Interviewer: Which surface does this nanobody cover?

Designer: It lies across several strands and neighbouring loops of a putative conserved protein of the DUF497 family, from Pseudomonadota. The patch mixes aromatic and charged side chains with exposed backbone.

Interviewer: The target sequence is: MVAPTLRKLLAAFTFCMHNKLMNIDFDPAKDAANREKHGVALSEAENMEWDTLWAFPDERKHYGEERMVGFAYIGLRLYCVVYTDRADARRVISLRKANTREMKRYAEA

The starting nanobody is: EVQLVESGGGLVQAGGSLRLSCVASGIISSNTQMAWYRQPPGNERDWVATINRRMTLYADSVKGRFTVSRDNAKNTLYLQMNSLEPEDTATYYCWDNLRRIWGQGTLVTVSS

Structure prediction before any mutation:
């Protein structure tokens, strides 16, 4: 088992190697709402381990765009991200820490 | 630079089977989430199936009939389609979720 400090260092290194390939954007109003509701800035999604993301479509369409729900680590903590992919960016809609049930499902997957 | 090329599409009778392939021209990590989508004529692109290193997921409309799989040694994603229905007629695309790239598509036509 990798120690928490080493995992954090490996995550930071991986993010640096891949960061310029993933464009993240978000609506400032959604960012403000997310910070109020969840205590998390949407910009933290820039630090997410996108290469190991486990995501599936939310069956609800939003203005004809497919909305995705995904799980991946930011540092040592599993997060749940809601996003939609556009031609030039991955638009992050919400971001929060995963709960215990979600962490178990991610581990089993 | 990674490119995705689908193949295996064609004309098939209802009830028939077809296997699609999506070959990546560059190295793709076995952990990268890949997906199949389809676009029926004159309609929006719909999600079909997703695969990552641990599991597969399917749209309700294809569950039990379609199977997605991956051969990492060949950088190839497959979609096995059984019990085809005319409603499955569409151009099928593969999607690399990390690089956010589409293949060119392969047409599947299911006749009555």
């Amino acid at each position: 088992m990798v120690a928490p400090t080493l995992r954090k260092l490996l995550a930071a290194f991986t993010f640096c190697m891949h960061n310029k390939l993933m464009n993240i954007d978000f609506d400032p109003a959604k960012d403000a709402a997310n910070r109020e509701k969840h205590g998390v800035a949407l910009s933290e999604a820039e630090n997410m381990e996108w290469d190991t993301l486990w995501a599936f479509p939310d069956e609800r369409k939003h203005y004809g765009e497919e909305r995705m729900v995904g799980f991946a680590y930011i540092g040592l903590r599993l997060y749940c991200v809601v996003y939609t992919d556009r031609a030039d960016a991955r638009r992050v809609i919400s971001l929060r820490k995963a709960n215990t049930r979600e962490m178990k499902r991610y581990a089993e997957a | 630079e990674v490119q995705l090329v689908e193949s295996g599409g064609g004309l098939v009778q209802a009830g028939g089977s077809l296997r699609l392939s999506c070959v990546a021209s560059g190295i793709i990590s076995s952990n990268t989430q890949m997906a199949w989508y389809r676009q029926p004529p004159g309609n929006e692109r719909d999600w079909v199936a997703t695969i990552n290193r641990r599991m597969t997921l399917y749209a309700d409309s294809v569950k039990g009939r379609f199977t997605v799989s991956r051969d990492n040694a060949k950088n190839t994603l497959y979609l096995q389609m059984n019990s085809l229905e005319p409603e499955d007629t569409a151009t099928y695309y593969c999607w690399d979720n990390l690089r956010r790239i589409w293949g060119q598509g392969t047409l599947v036509t299911v006749s009555s």

How should we read the results?

Designer: Every structure and every change in binding comes from a model's prediction, not from measurement. Positions run sequentially along each chain, without antibody numbering. Swaps are always in the binder, and each variant is made from and compared with the working design, the best so far.

Interviewer: What happens with R to D at position 54, in CDR2, and R to W at 100, in CDR3?

Designer: The pair is predicted to weaken binding greatly. Binder R54 originally hydrogen-bonds to the backbone at the target's C-terminal end, while R100 forms a salt bridge with target D85 and a hydrogen bond to the R86 backbone. Both positive charges go, but the model cannot place the variant reliably, and neither swap can be singled out.

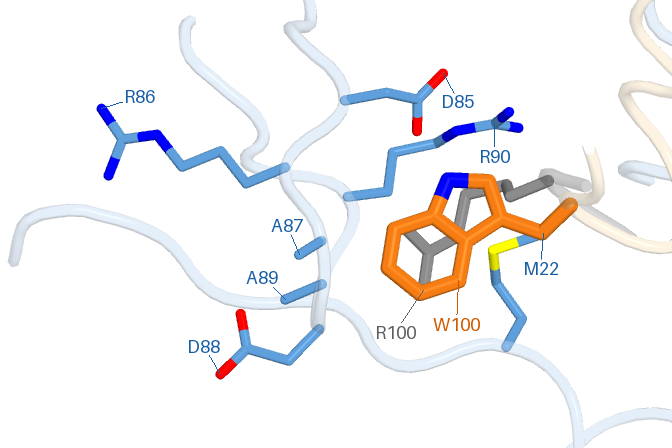
R to W at 100, overlaid on the earlier pose near target D85 and R90, with the old side chain gray, the new one orange and target residues blue. Each close-up shows one of several predicted models, with close polar atoms joined by dashes; the text counts only contacts that most of the models share.

Interviewer: And N to P at position 52, in CDR2?

Designer: That variant is far less likely to bind, by the model. The asparagine only grazes target W54, and no dependable complex emerges with proline. Contacts explain little here; proline may distort the loop by restricting its backbone.

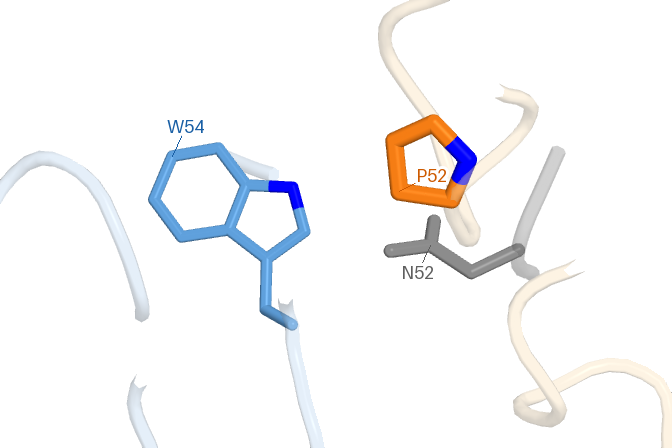
N to P at 52, beside target W54.

Interviewer: What about R to H at position 54 with L to K at 57, both in CDR2?

Designer: It is predicted to bind more weakly. Histidine still rests against target A109 but loses arginine's backbone hydrogen bonds. Lysine keeps leucine's contact with target F56, reaches W54 and forms a salt bridge with E59. Other binder residues also settle against target W54, so added contacts need not mean a better design.

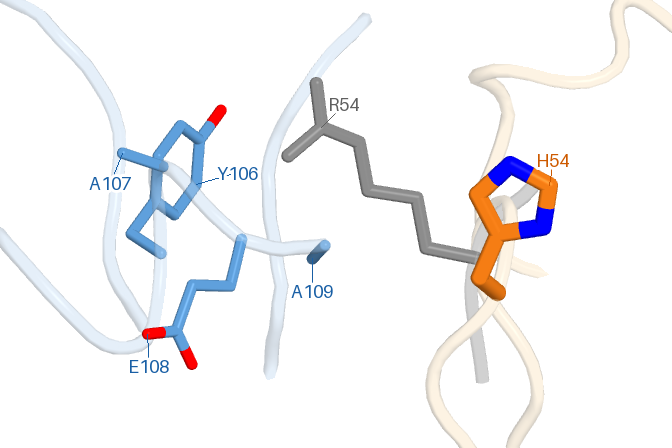
R to H at 54, with target Y106 through A109.

Interviewer: Suppose we take N to S at position 31, in CDR1, and R to G at 100?

Designer: Predicted binding weakens sharply, and the binder's placement becomes uncertain. Binder N31 only brushes target D51, whereas R100 lies against target D85, A89 and R90. Removing that long, charged side chain seems the likelier cause, though the swaps come together.

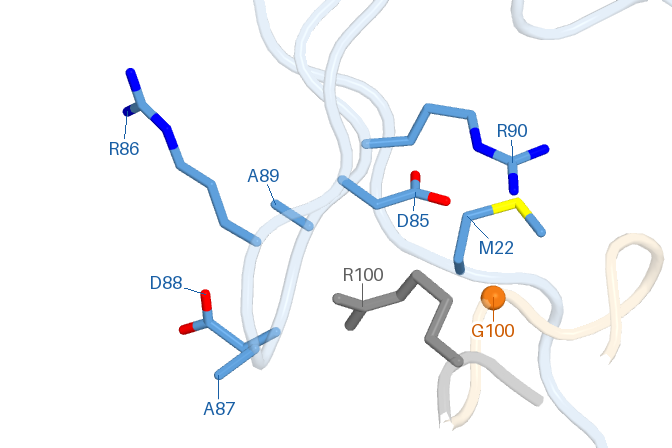
R to G at 100, with target M22 and D85 through R90.

Interviewer: How does R to T at position 54 fare alone?

Designer: Predicted binding is essentially unchanged, and the starting sequence remains the working design. Threonine makes no lasting target contact, which suggests that arginine's hydrogen bonds to the backbone of target Y106, A107 and A109 bring little net benefit.

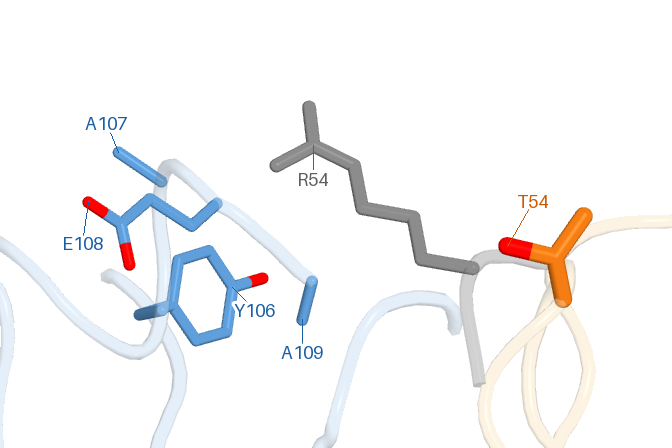
R to T at 54, near target Y106 through A109.

Interviewer: And R to K at position 54 with L to M at 57?

Designer: Together they are predicted to strengthen binding, and both enter the working design. Lysine touches target A109 without the old hydrogen bonds, and methionine takes over leucine's contact with target F56. Its flexible, nonpolar chain may fit the aromatic ring better, but the contacts don't reveal which swap helps.

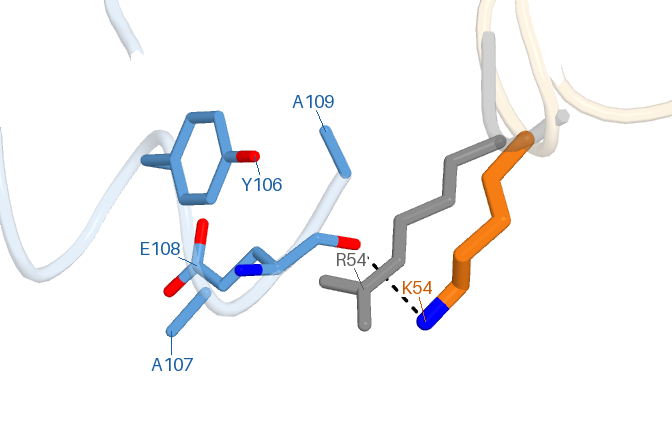
R to K at 54, alongside target Y106 through A109.

Interviewer: What comes of N to L at position 52 and K to V at 54?

Designer: This variant is predicted to bind much more weakly. Leucine presses against target W54, which asparagine hardly reaches, while valine gives up lysine's contact with target A109. Since threonine is tolerated at 54 without contacts, I suspect the loss of the small, polar asparagine, but that is an inference.

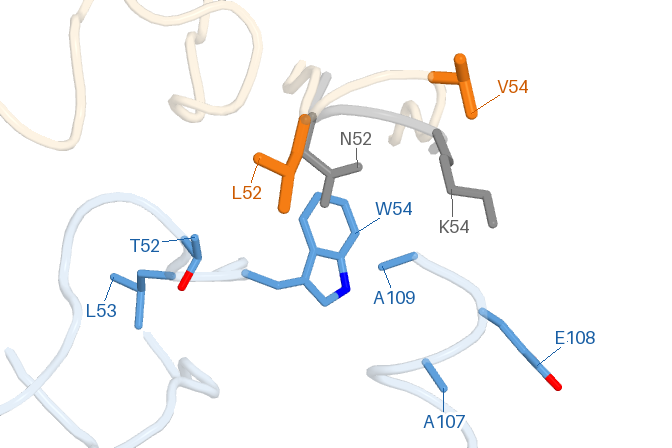
N to L at 52 and K to V at 54, with target W54 and A109.

Interviewer: What does M to K at position 57 do?

Designer: It makes binding far less likely, by the model. Lysine retains the contact with target F56 and adds W54, so lost packing isn't the explanation. Placing a charge against these rings may cost it favorable interactions with water, which also fits the earlier variant with lysine here.

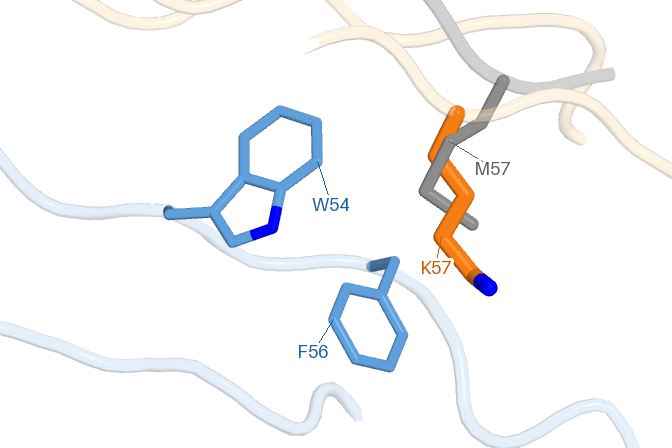
M to K at 57, beside target W54 and F56.

Interviewer: And L to Y at position 98, in CDR3?

Designer: The variant is about as likely to bind, by the model, so leucine stays. Tyrosine keeps the contacts with target H18, W50 and D51, adds M22 and hydrogen-bonds to the H18 backbone. The larger ring appears to fit without a clear advantage.

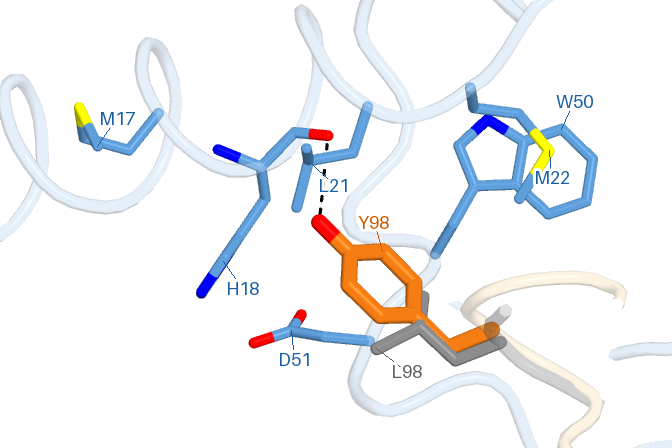
L to Y at 98, among target H18, M22, W50 and D51.

Interviewer: What about T to I at position 50, in CDR2?

Designer: It is predicted to bind more tightly and becomes the working design. Threonine only skims target A55, whereas isoleucine sits against target P57, whose nonpolar ring plausibly suits a hydrocarbon neighbour. The gain comes despite binder D46 now lying near target E66, another negative charge.

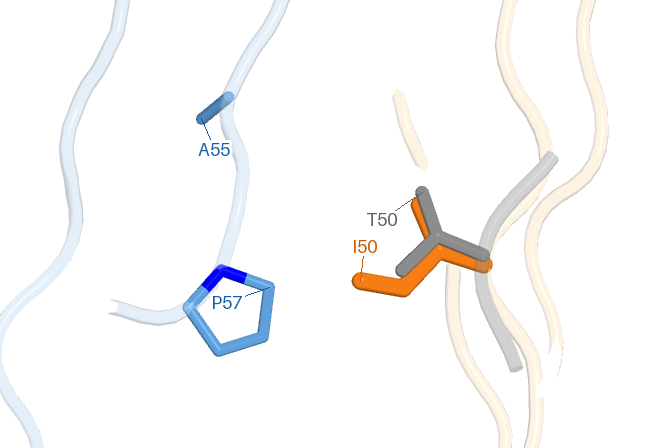
T to I at 50, with target A55 and P57.

Interviewer: On this background, how does N to P at position 52 behave?

Designer: It is again predicted to weaken binding. Proline now contacts target W54 and A109, but binder M55 loses target W54, and binder W95 loses target D85. A stiffer loop may gain local contact while disturbing the wider fit.

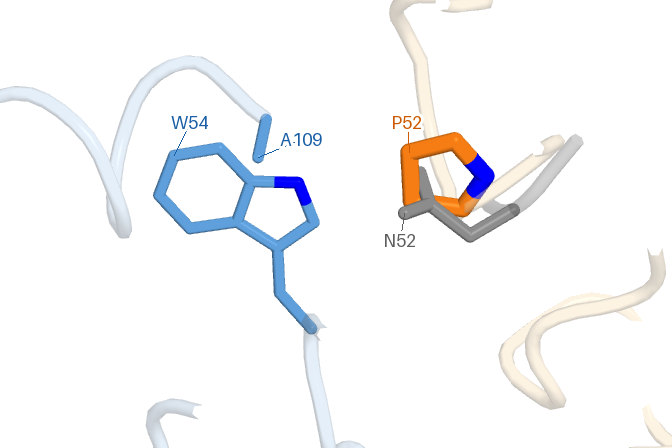
N to P at 52, near target W54 and A109.

Interviewer: Take I to S at position 50 with N to F at 97, in CDR3.

Designer: By the model, binding becomes less likely. Serine touches target W54 instead of P57. Phenylalanine lies against target L53, A55 and M68 and keeps the backbone hydrogen bond to R90, but it cannot make asparagine's side-chain bonds to target Y83 and R90. Either loss could outweigh the new packing.

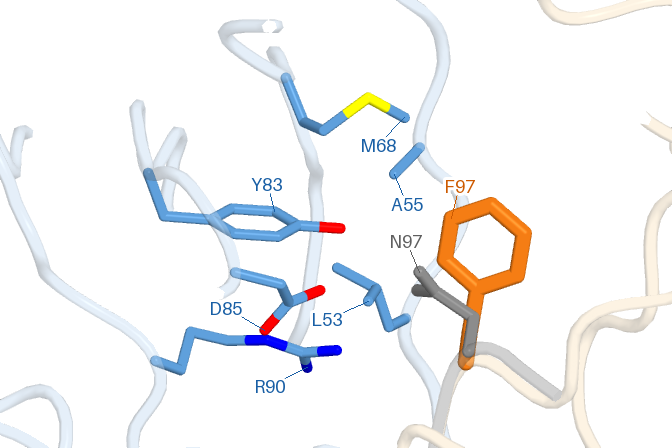
N to F at 97, among target L53, A55, M68, Y83 and R90.

Interviewer: What of Q to E at position 33, in CDR1, and R to K at 53, in CDR2?

Designer: They are predicted to weaken binding severely, leaving no trustworthy arrangement to inspect. In the working design, Q33 hydrogen-bonds to the backbone of target A55, and binder R53 to target Y106. Glutamate lacks glutamine's hydrogen-bond donor, and lysine has less reach than arginine; either might matter.

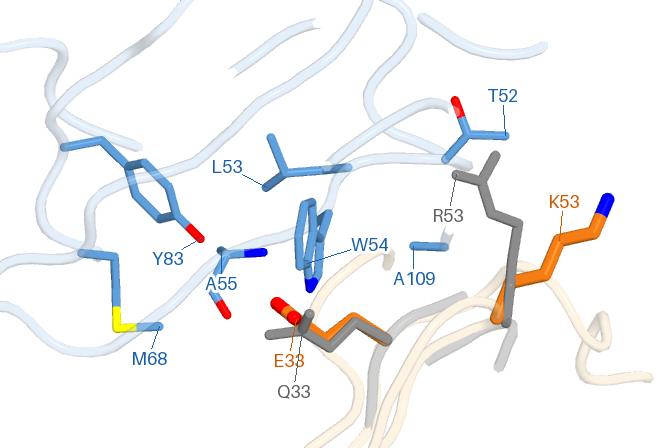
Q to E at 33 and R to K at 53, overlaid on the earlier pose near target W54, A55 and A109.

Interviewer: And N to H at position 97 with R to L at 100?

Designer: That combination is much less likely to bind, by the model, which finds no convincing placement. Leucine cannot form the salt bridge to target D85, and histidine may not reproduce asparagine's hydrogen-bond geometry with target Y83 and R90. Their effects can't be separated.

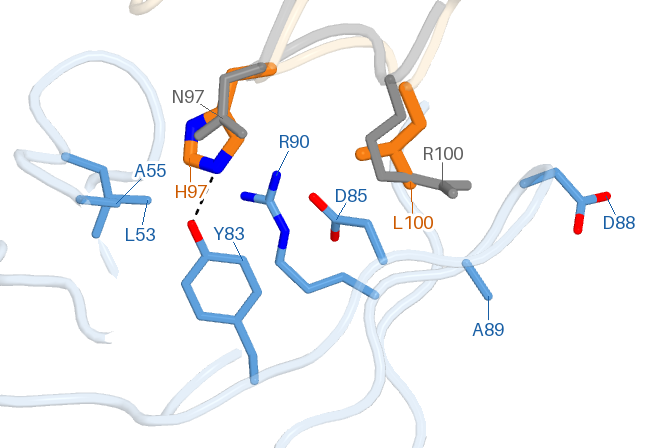
N to H at 97 and R to L at 100, with target Y83, D85 and R90.

Interviewer: How about N to E at position 97 alone?

Designer: Predicted binding is far weaker. The new contacts are uncertain, but one might have expected glutamate to pair with target R90. Perhaps it is too long for asparagine's hydrogen-bonding site, or is repelled by nearby target D85.

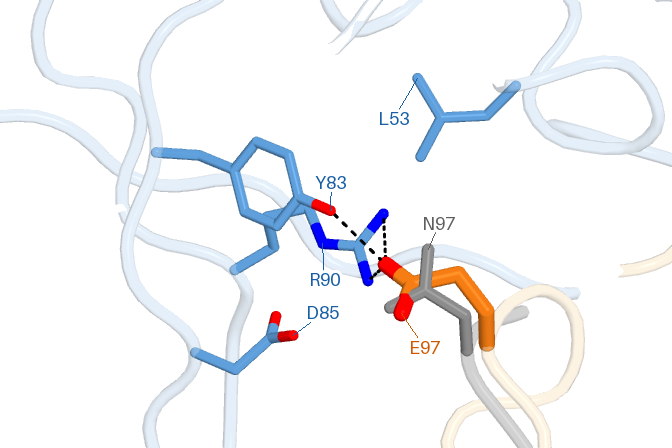
N to E at 97, near target L53, Y83, D85 and R90.

Interviewer: What happens with M to L at position 34, in CDR1, plus L to Y at 98?

Designer: The pair is predicted to strengthen binding, and the working design takes both. Tyrosine adds target M22 to the contacts with W50 and D51, and binder N31 now meets target T52. Neither residue at 34 keeps contact with the target, so any effect there is probably indirect. Tyrosine alone is neutral on the earlier background, leaving the credit unresolved.

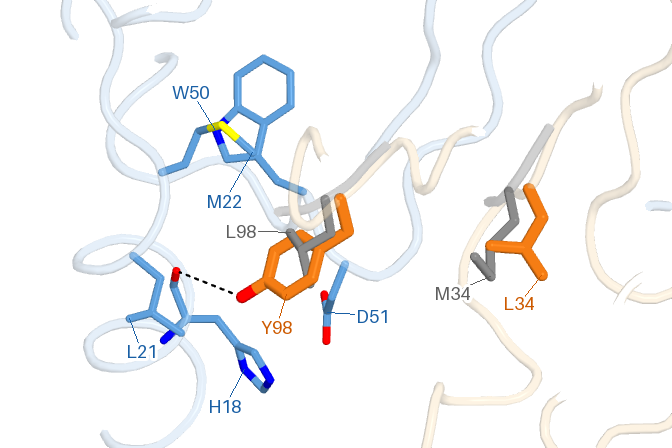
L to Y at 98 and M to L at 34, with target M22, W50 and D51.

Interviewer: And T to I at position 32 with Q to Y at 33, both in CDR1?

Designer: The variant is predicted to bind more weakly. Position 32 only grazes target D51 either way. Tyrosine contacts target A55 and M68 but loses glutamine's hydrogen bond to the A55 backbone, while binder W95 parts from target D85. Extra bulk may be a poor substitute for that bond.

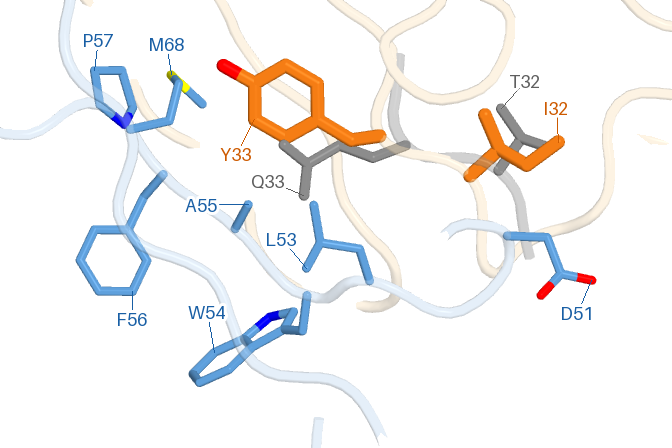
T to I at 32 and Q to Y at 33, near target D51, A55 and M68.

Interviewer: What about R to P at position 53 and R to Y at 100?

Designer: Binding is predicted to weaken greatly, with no reliable complex. Binder R53 has only glancing contact with target Y106 and A109 here, though proline could reshape its loop. Tyrosine cannot replace arginine's charge pairing with target D85, so both swaps are plausible causes.

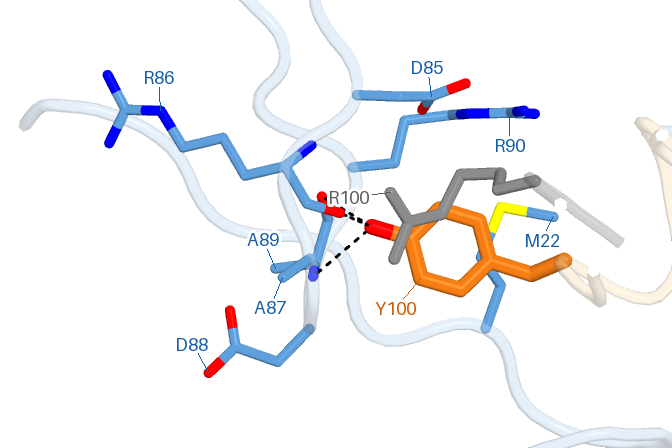
R to Y at 100, beside target M22 and D85 through R90.

Interviewer: Which design comes out best overall?

Designer: The one carrying L34, I50, K54, M57 and Y98, which is predicted to bind much more tightly than the start, with a confidently modelled interface. Its sequence is: EVQLVESGGGLVQAGGSLRLSCVASGIISSNTQLAWYRQPPGNERDWVAIINRKMTMYADSVKGRFTVSRDNAKNTLYLQMNSLEPEDTATYYCWDNYRRIWGQGTLVTVSS

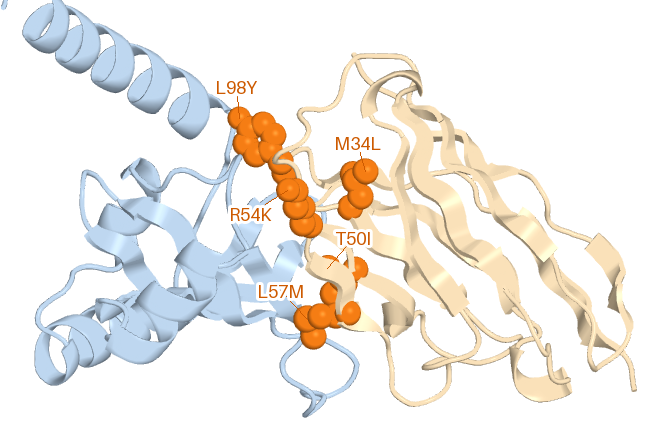
The final complex, with the target pale blue, the binder pale orange and side chains that differ from the start as orange spheres.

Interviewer: So what does this target want from a binder?

Designer: The predictions favor precise polar contacts with nonpolar packing alongside. They favor asparagine at 97 for target Y83 and R90, arginine at 100 for target D85, and glutamine at 33 for the target's A55 backbone, although the evidence for 33 and 100 comes only from paired swaps.

For packing, they favor isoleucine at 50 against target P57, an uncharged chain such as methionine at 57 against target F56, and leucine or tyrosine at 98 against target W50. Binder Y37, W47 and W95 meet target E66, P57 and D85 respectively, but are never varied. Position 54 appears more forgiving.

The predictions argue against proline at 52, lysine at 57 and glutamate at 97, and against trading the polar side chains at 33, 97 and 100 for bulkier or greasier ones, even where that adds contact.